# Designing a nanobody against DNA polymerase subunit beta

The target is DNA polymerase subunit beta from Oscillatoriales, or possibly one domain of it.

Target sequence: MKIREILQQKREEILNLAAQHGASNIRIFGSVARDEEREDSDIDFLVDMESDRSLLDRIGLIQDLEDLLGLSTVLK

Starting nanobody, numbered sequentially rather than by an antibody scheme: QVQLQESGGGLVQAGGSLRLSCAASGNTSGVRPYGWYRQAPGKEREFVAGIAKTYSLYADSVKGRFTISRDNAKNTVYLQMNSLKPEDTAVYYCAASGPGPRNKYWGQGTQVTVSS

A model of the two together, with the target as the first chain:
Amino acid sequence: MKIREILQQKREEILNLAAQHGASNIRIFGSVARDEEREDSDIDFLVDMESDRSLLDRIGLIQDLEDLLGLSTVLK
Amino acid sequence: QVQLQESGGGLVQAGGSLRLSCAASGNTSGVRPYGWYRQAPGKEREFVAGIAKTYSLYADSVKGRFTISRDNAKNTVYLQMNSLKPEDTAVYYCAASGPGPRNKYWGQGTQVTVSS
Repeated sequence: MKIREILQQKREEILNLAAQHGASNIRIFGSVARDEEREDSDIDFLVDMESDRSLLDRIGLIQDLEDLLGLSTVLK
Repeated sequence: QVQLQESGGGLVQAGGSLRLSCAASGNTSGVRPYGWYRQAPGKEREFVAGIAKTYSLYADSVKGRFTISRDNAKNTVYLQMNSLKPEDTAVYYCAASGPGPRNKYWGQGTQVTVSS
């Protein structure tokens, strides 16, 4: 199954995790967004964080996304 | 209801080392990540380092000198501080997030003073 298909299957779960950490407008970019991913590619996410959120919230979101997806993730 | 207790602060010469500890107690289920912040007199509290399950992140000013680690069996987070500089002088606070949105917990702080 392609990474894009996995992201579509888990879309609501991803949105719920983002909201829990104060992130909105979550998008993918990088190789996955261009359909150029390799087997070991990271999934690159871009989000808007609420103004009162800290780097701890970002760290928590990265970890929850990796746990959900079983894939290495990067958050920018 | 999570309580964070810092220890290990003190006075040290520049170039020296200290290890800070943060013991977490209470309902720690679902509480992550943990981190360290610091606040020097007249300045805002700033992020130092954070750790989730395996992922960690450091402020640029401490990379290569400080190491955050975690002992899950003891429910304790550590900050190993090496090559200390006078500019590292601050009150160091342990912090934790979750469970749930916007939950953030702080310890009372421990003073670190680095003399030249």

All structures and binding effects described here are predicted by computation, and none has been measured in a laboratory.

## 1. Mutant A52I + R102E

Combining A52I in CDR2 with R102E in CDR3 is predicted to destabilize the complex. The first substitution enlarges a small nonpolar side chain, and the second reverses a charge. Neither the starting nanobody nor the mutant can be placed reliably on the target, so contacts cannot explain the decline. The starting sequence remains the parent, the design on which the next mutant is built.

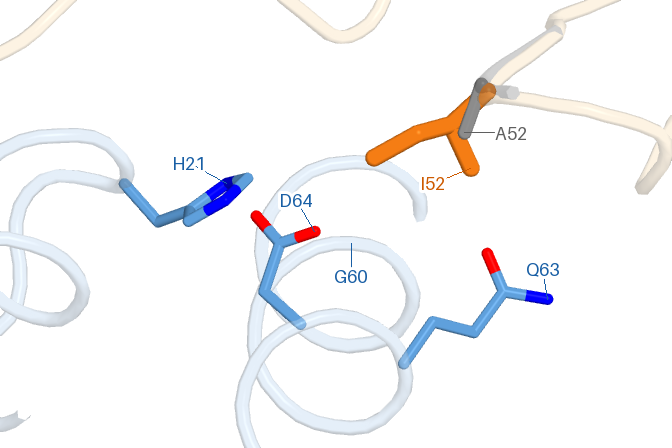
A52I near target His21, Gly60, Gln63 and Asp64, with the parent overlaid on the mutant's pose; the old side chain is gray, the new one orange and the target residues blue. Each close-up shows one of several predicted models, with close polar atoms joined by dashes; some don't hold up in repeat predictions, and the text doesn't count them.

## 2. Mutant G35N + S97T

With G35N in CDR1 and S97T in CDR3, predicted binding is weaker. Asparagine adds a polar side chain where glycine has none, while threonine adds a methyl group to serine. The binding geometry is still uncertain, leaving no structural basis for blaming either substitution. Both are discarded.

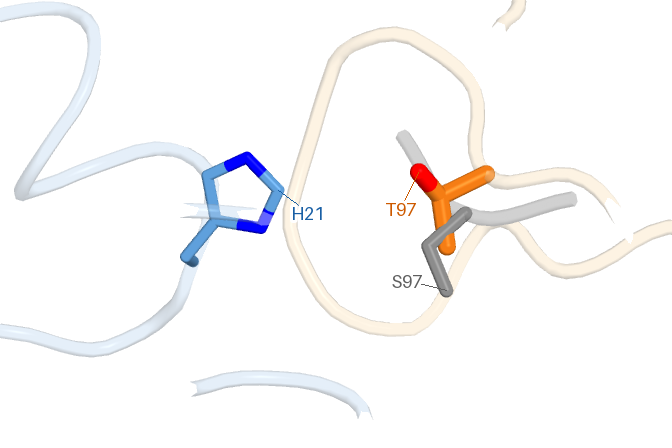
S97T near target His21, with the parent overlaid on the mutant's pose.

## 3. Mutant I51W + K53T

The CDR2 substitutions I51W and K53T leave predicted affinity essentially unchanged. This mutant does adopt a defined position, with its Trp51 grazing target Ile59 and its Thr53 resting against target Gln63, both helical residues. Recognizable contacts alone evidently do not guarantee an advantage, and the parent stays as it is.

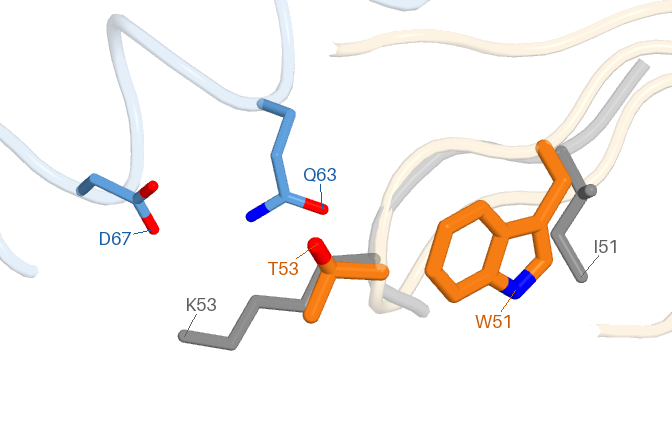
I51W and K53T with target Gln63 and Asp67.

## 4. Mutant G35L + L57G

Predicted affinity falls when G35L in CDR1 is paired with L57G in CDR2. One loop gains a hydrophobic side chain, while the other loses one and probably becomes more flexible. Without a dependable model of either complex, the cause remains open. Neither substitution is kept.

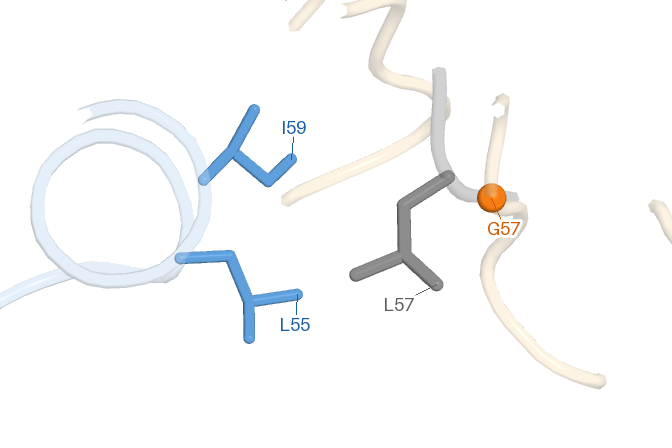
Binder substitution L57G with target Leu55 and Ile59.

## 5. Mutant Y55L

The single substitution Y55L in CDR2 is predicted to stabilize the complex. Unlike its parent, the mutant settles into a defined orientation. Binder Leu55 lies against target Ile59, Ile62 and Gln63, and forms a backbone hydrogen bond with that glutamine.

A compact aliphatic side chain plausibly fits the helix's isoleucines better than tyrosine, with its long, rigid ring and polar tip. The tyrosine's own contacts are unknown, however, so this is an inference. This mutant becomes the parent.

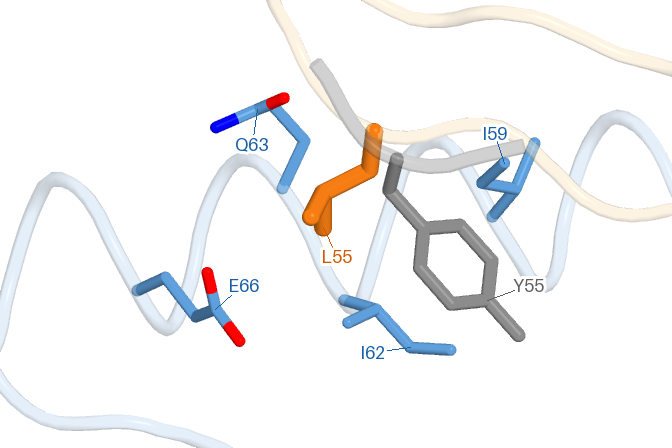
Y55L with target Ile59, Ile62, Gln63 and Glu66.

## 6. Mutant G50D

For G50D in CDR2, the predicted effect is strongly negative. In the parent, binder Gly50 lies just within reach of target Leu56 and Ile59, whereas the mutant has no reliable placement. Aspartate probably brings both bulk and an uncompensated charge to a hydrophobic surface, where shedding its bound water would be costly. Glycine stays.

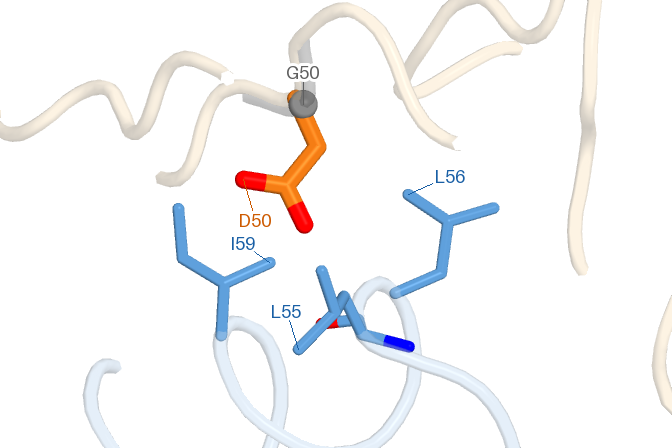
G50D overlaid on the parent's pose, with target Leu55, Leu56 and Ile59.

## 7. Mutant Y34M

With Y34M in CDR1, predicted affinity rises. Binder Tyr34 makes only glancing contact with target Leu56, and Met34 does the same, so the contacts do not account for the gain. A flexible, nonpolar methionine may simply be easier to accommodate beside the leucine or within the nanobody itself. Y34M joins Y55L in the parent.

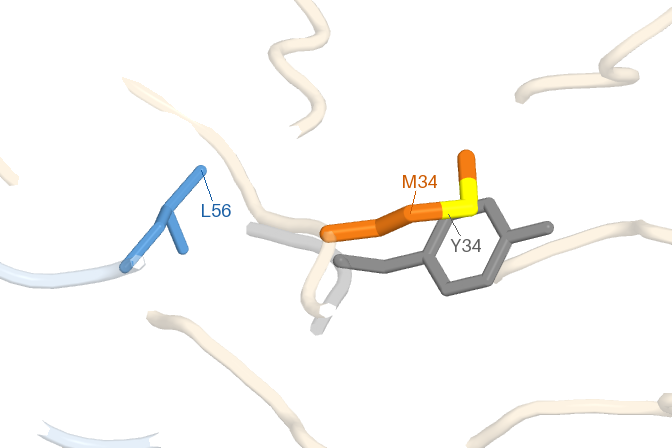
Y34M with target Leu56.

## 8. Mutant A52P

Predicted binding is much weaker after A52P in CDR2. The parent's Ala52 nestles against target Ile59 and Gln63, but with proline there the complex loses its defined arrangement. Proline restricts the backbone and removes an amide hydrogen, which could distort the loop where it meets the target helix. The substitution is rejected.

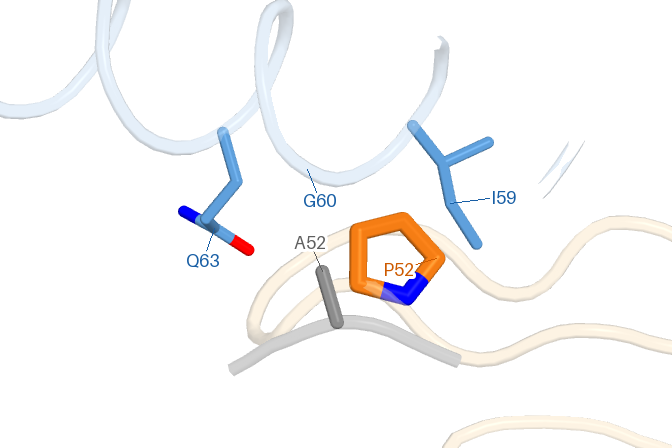
A52P overlaid on the parent's pose, with target Ile59, Gly60 and Gln63.

## 9. Mutant A52G

At the same position, A52G is predicted to destabilize the complex severely. Glycine removes the methyl group that meets target Ile59 and Gln63, and the binder can no longer be positioned with confidence. It also loosens the backbone. Together with the proline result, this suggests that the site needs both a small nonpolar contact and alanine's backbone preferences. Binder Ala52 is retained.

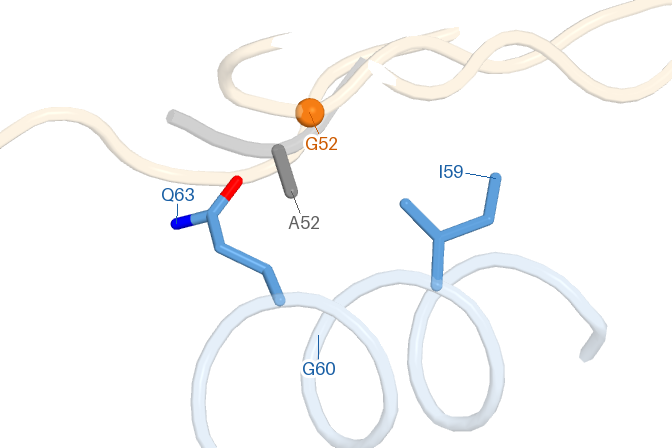
A52G with target Ile59, Gly60 and Gln63.

## 10. Mutant A95Y

Introducing A95Y at the base of CDR3 makes predicted affinity fall sharply. Binder Ala95 only brushes target Leu56, yet the tyrosine mutant has no dependable binding geometry. There may be too little room for an aromatic ring: a light contact need not mean that there is space to fill. The parent is unchanged.

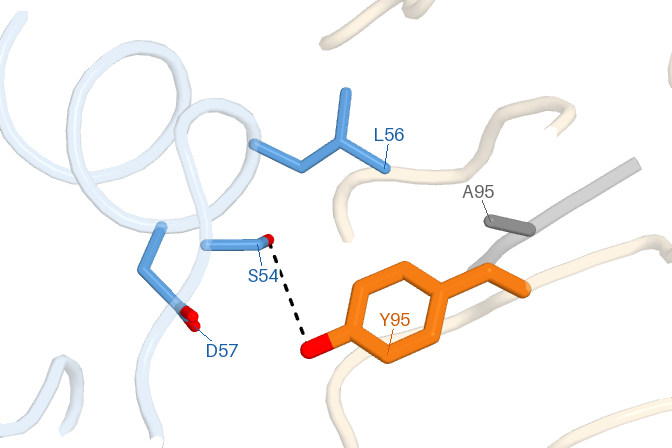
A95Y with target Ser54, Leu56 and Asp57.

## 11. Mutant K53R + L57R

Together, K53R and L57R in CDR2 give stronger predicted binding. Binder Lys53 already rests against target Gln63, makes a backbone hydrogen bond to it and forms a salt bridge with target Asp67. Arginine preserves these interactions and also pairs with target Asp64, plausibly because its broad guanidinium group can reach neighboring carboxylates.

At binder position 57, leucine contacts target Leu55 and Ile59, while arginine keeps only Ile59. Relative to the parent, binder Phe47 and Leu55 gain contact with target Ile59, and binder Pro33 loses contact with target Gly60. The added salt bridge is an attractive explanation, but neither substitution is tested alone. Both pass into the new parent.

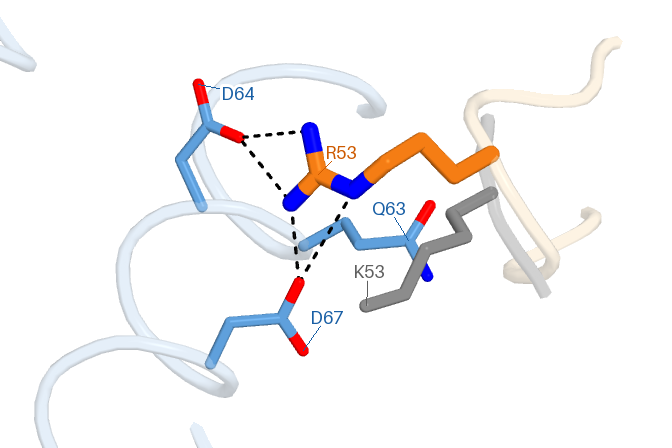
K53R with target Gln63, Asp64 and Asp67.

## 12. Mutant R53N + N103K

Pairing R53N in CDR2 with N103K in CDR3 has a negative predicted effect. Binder Asn53 maintains the interactions with target Gln63 but, being neutral, gives up the salt bridges to Asp64 and Asp67.

Binder Lys103, like the asparagine it replaces, lies against the target loop at Asp52 and Arg53. It adds salt bridges to target Glu50 and Asp52, but also brings its positive charge close to target Arg53. Binder Pro33 regains target Gly60. The lost salt bridges, the repulsion or both may outweigh these gains, and the pair is dropped.

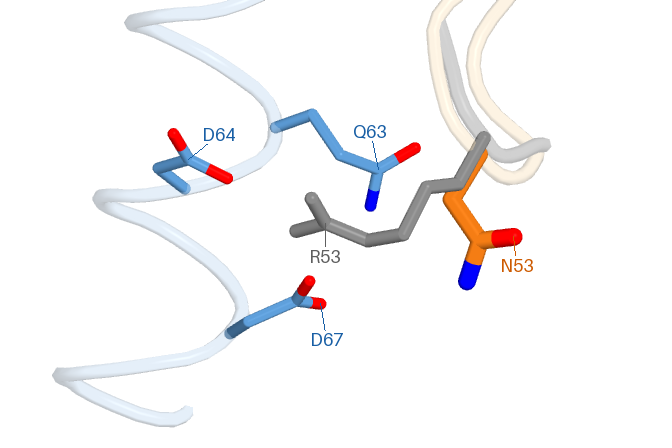
Binder substitution R53N with target Gln63, Asp64 and Asp67.

## 13. Mutant M34R

Predicted affinity is far lower with M34R in CDR1. The parent's Met34 lightly touches target Leu56, while the arginine mutant cannot be placed reliably. Tyrosine and methionine both support a defined complex, so a charge in these apparently nonpolar surroundings is a likelier problem than size alone. Methionine stays.

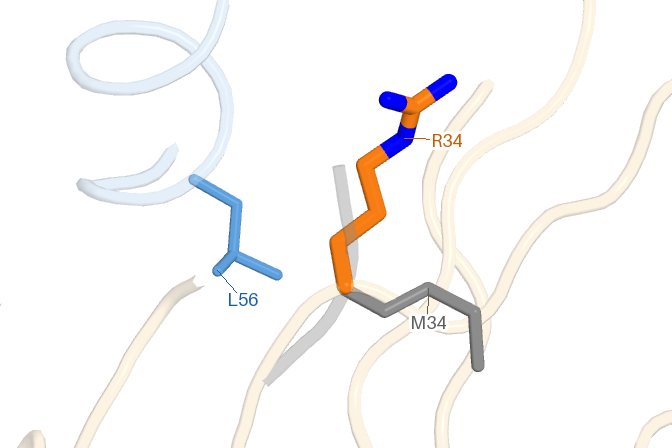
M34R overlaid on the parent's pose, with target Leu56.

## 14. Mutant G35P + R53S

The combination of G35P in CDR1 and R53S in CDR2 is predicted to destabilize the complex greatly, and its geometry becomes uncertain. In the parent, binder Gly35 skims target Leu56, while binder Arg53 engages target Gln63, Asp64 and Asp67. Proline could strain the backbone, and short, neutral serine cannot replace the salt bridges. Their contributions cannot be separated, and neither is carried forward.

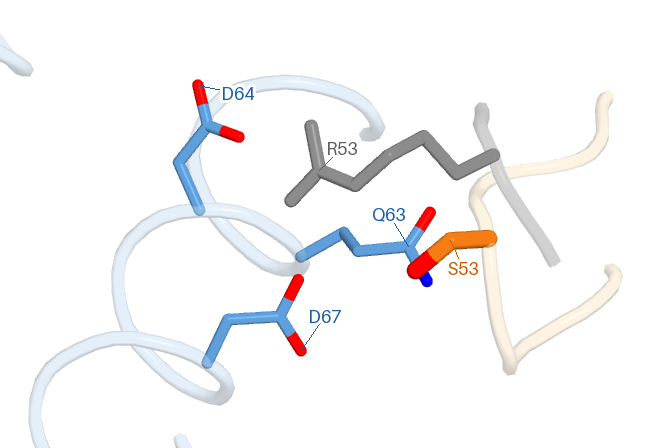
Binder substitution R53S overlaid on the parent's pose, with target Gln63, Asp64 and Asp67.

## 15. Mutant A52T + R53H

When the adjacent CDR2 substitutions A52T and R53H are made together, predicted binding is far weaker. No trustworthy arrangement of the complex remains. Branched threonine may crowd the spot where alanine meets target Ile59 and Gln63. Histidine, shorter than arginine and mostly neutral, is probably a poorer partner for target Asp64 and Asp67. Either could be responsible, and the parent is kept.

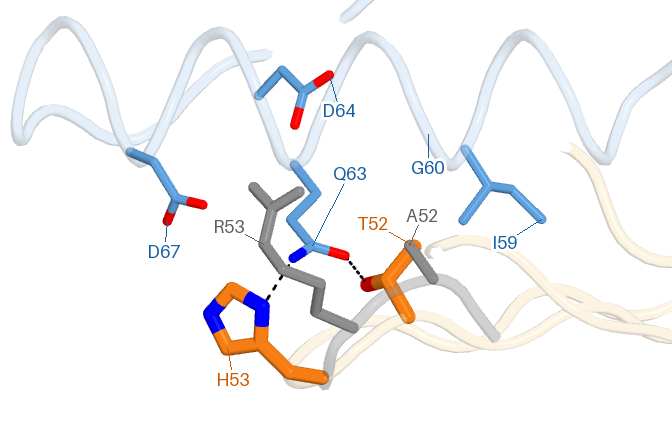
A52T and R53H with target Ile59, Gly60, Gln63, Asp64 and Asp67.

## 16. Mutant N103Y

With N103Y in CDR3, predicted affinity is higher. Tyrosine meets the same target loop residues as asparagine, Asp52 and Arg53, and neighboring binder Lys104 now contacts both as well. The ring may offer a broader surface to the target's arginine, without the repulsion that lysine introduces at position 103.

Elsewhere, binder Pro33 regains target Gly60, while binder Arg53 loses its backbone hydrogen bond to target Gln63 and its salt bridge to Asp64. A single substitution can thus shift contacts across the modelled interface. N103Y is kept.

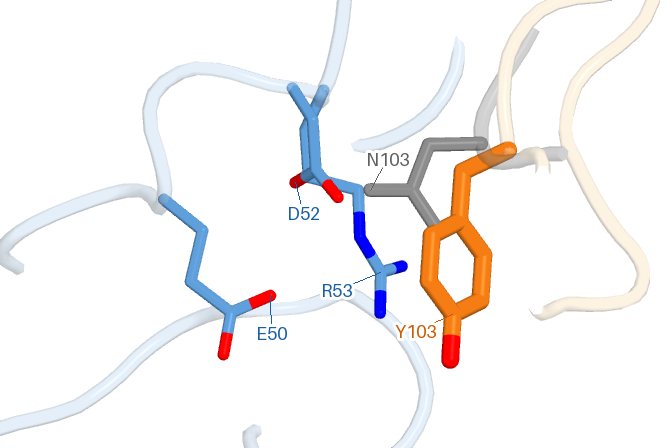
N103Y with target Glu50, Asp52 and Arg53.

## The resulting design

The best design overall is mutant 16, which carries Y34M, K53R, Y55L, L57R and N103Y. Its predicted binding is much stronger than that of the starting nanobody, although confidence in the modelled interface is only moderate.

Final sequence: QVQLQESGGGLVQAGGSLRLSCAASGNTSGVRPMGWYRQAPGKEREFVAGIARTLSRYADSVKGRFTISRDNAKNTVYLQMNSLKPEDTAVYYCAASGPGPRYKYWGQGTQVTVSS

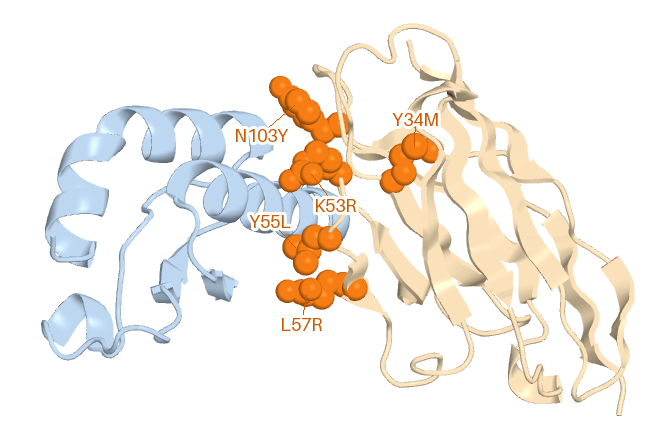
The whole final complex, with the target pale blue, the binder pale orange and the side chains that differ from the start shown as orange spheres.

## What this target wants from a binder

The predictions favor mostly nonpolar coverage of the target's helical patch of Leu55, Leu56, Ile59, Gly60 and Ile62. Binder Pro33, framework Phe47, Ala52 and Leu55 supply it, with Arg57 also lying against target Ile59. Single substitutions support alanine at binder position 52, leucine at 55 and methionine at the lightly contacting position 34.

Further along the helix, the models favor polar partners. Binder Thr54 and Leu55 hydrogen-bond to target Gln63, and a long, positive side chain at binder position 53 pairs with target Asp67, although all evidence for that position comes from double mutants. At the target loop containing Asp52 and Arg53, the preferred partner is a neutral aromatic residue at binder position 103, supported by Lys104.

The predictions argue against charge near target Leu56, as with aspartate at binder position 50 or arginine at 34, and against a bulky ring at 95 or proline or glycine at 52. Less certainly, they discourage enlarging binder Ala52 or replacing Gly35, since every double mutant that does so has weaker predicted binding.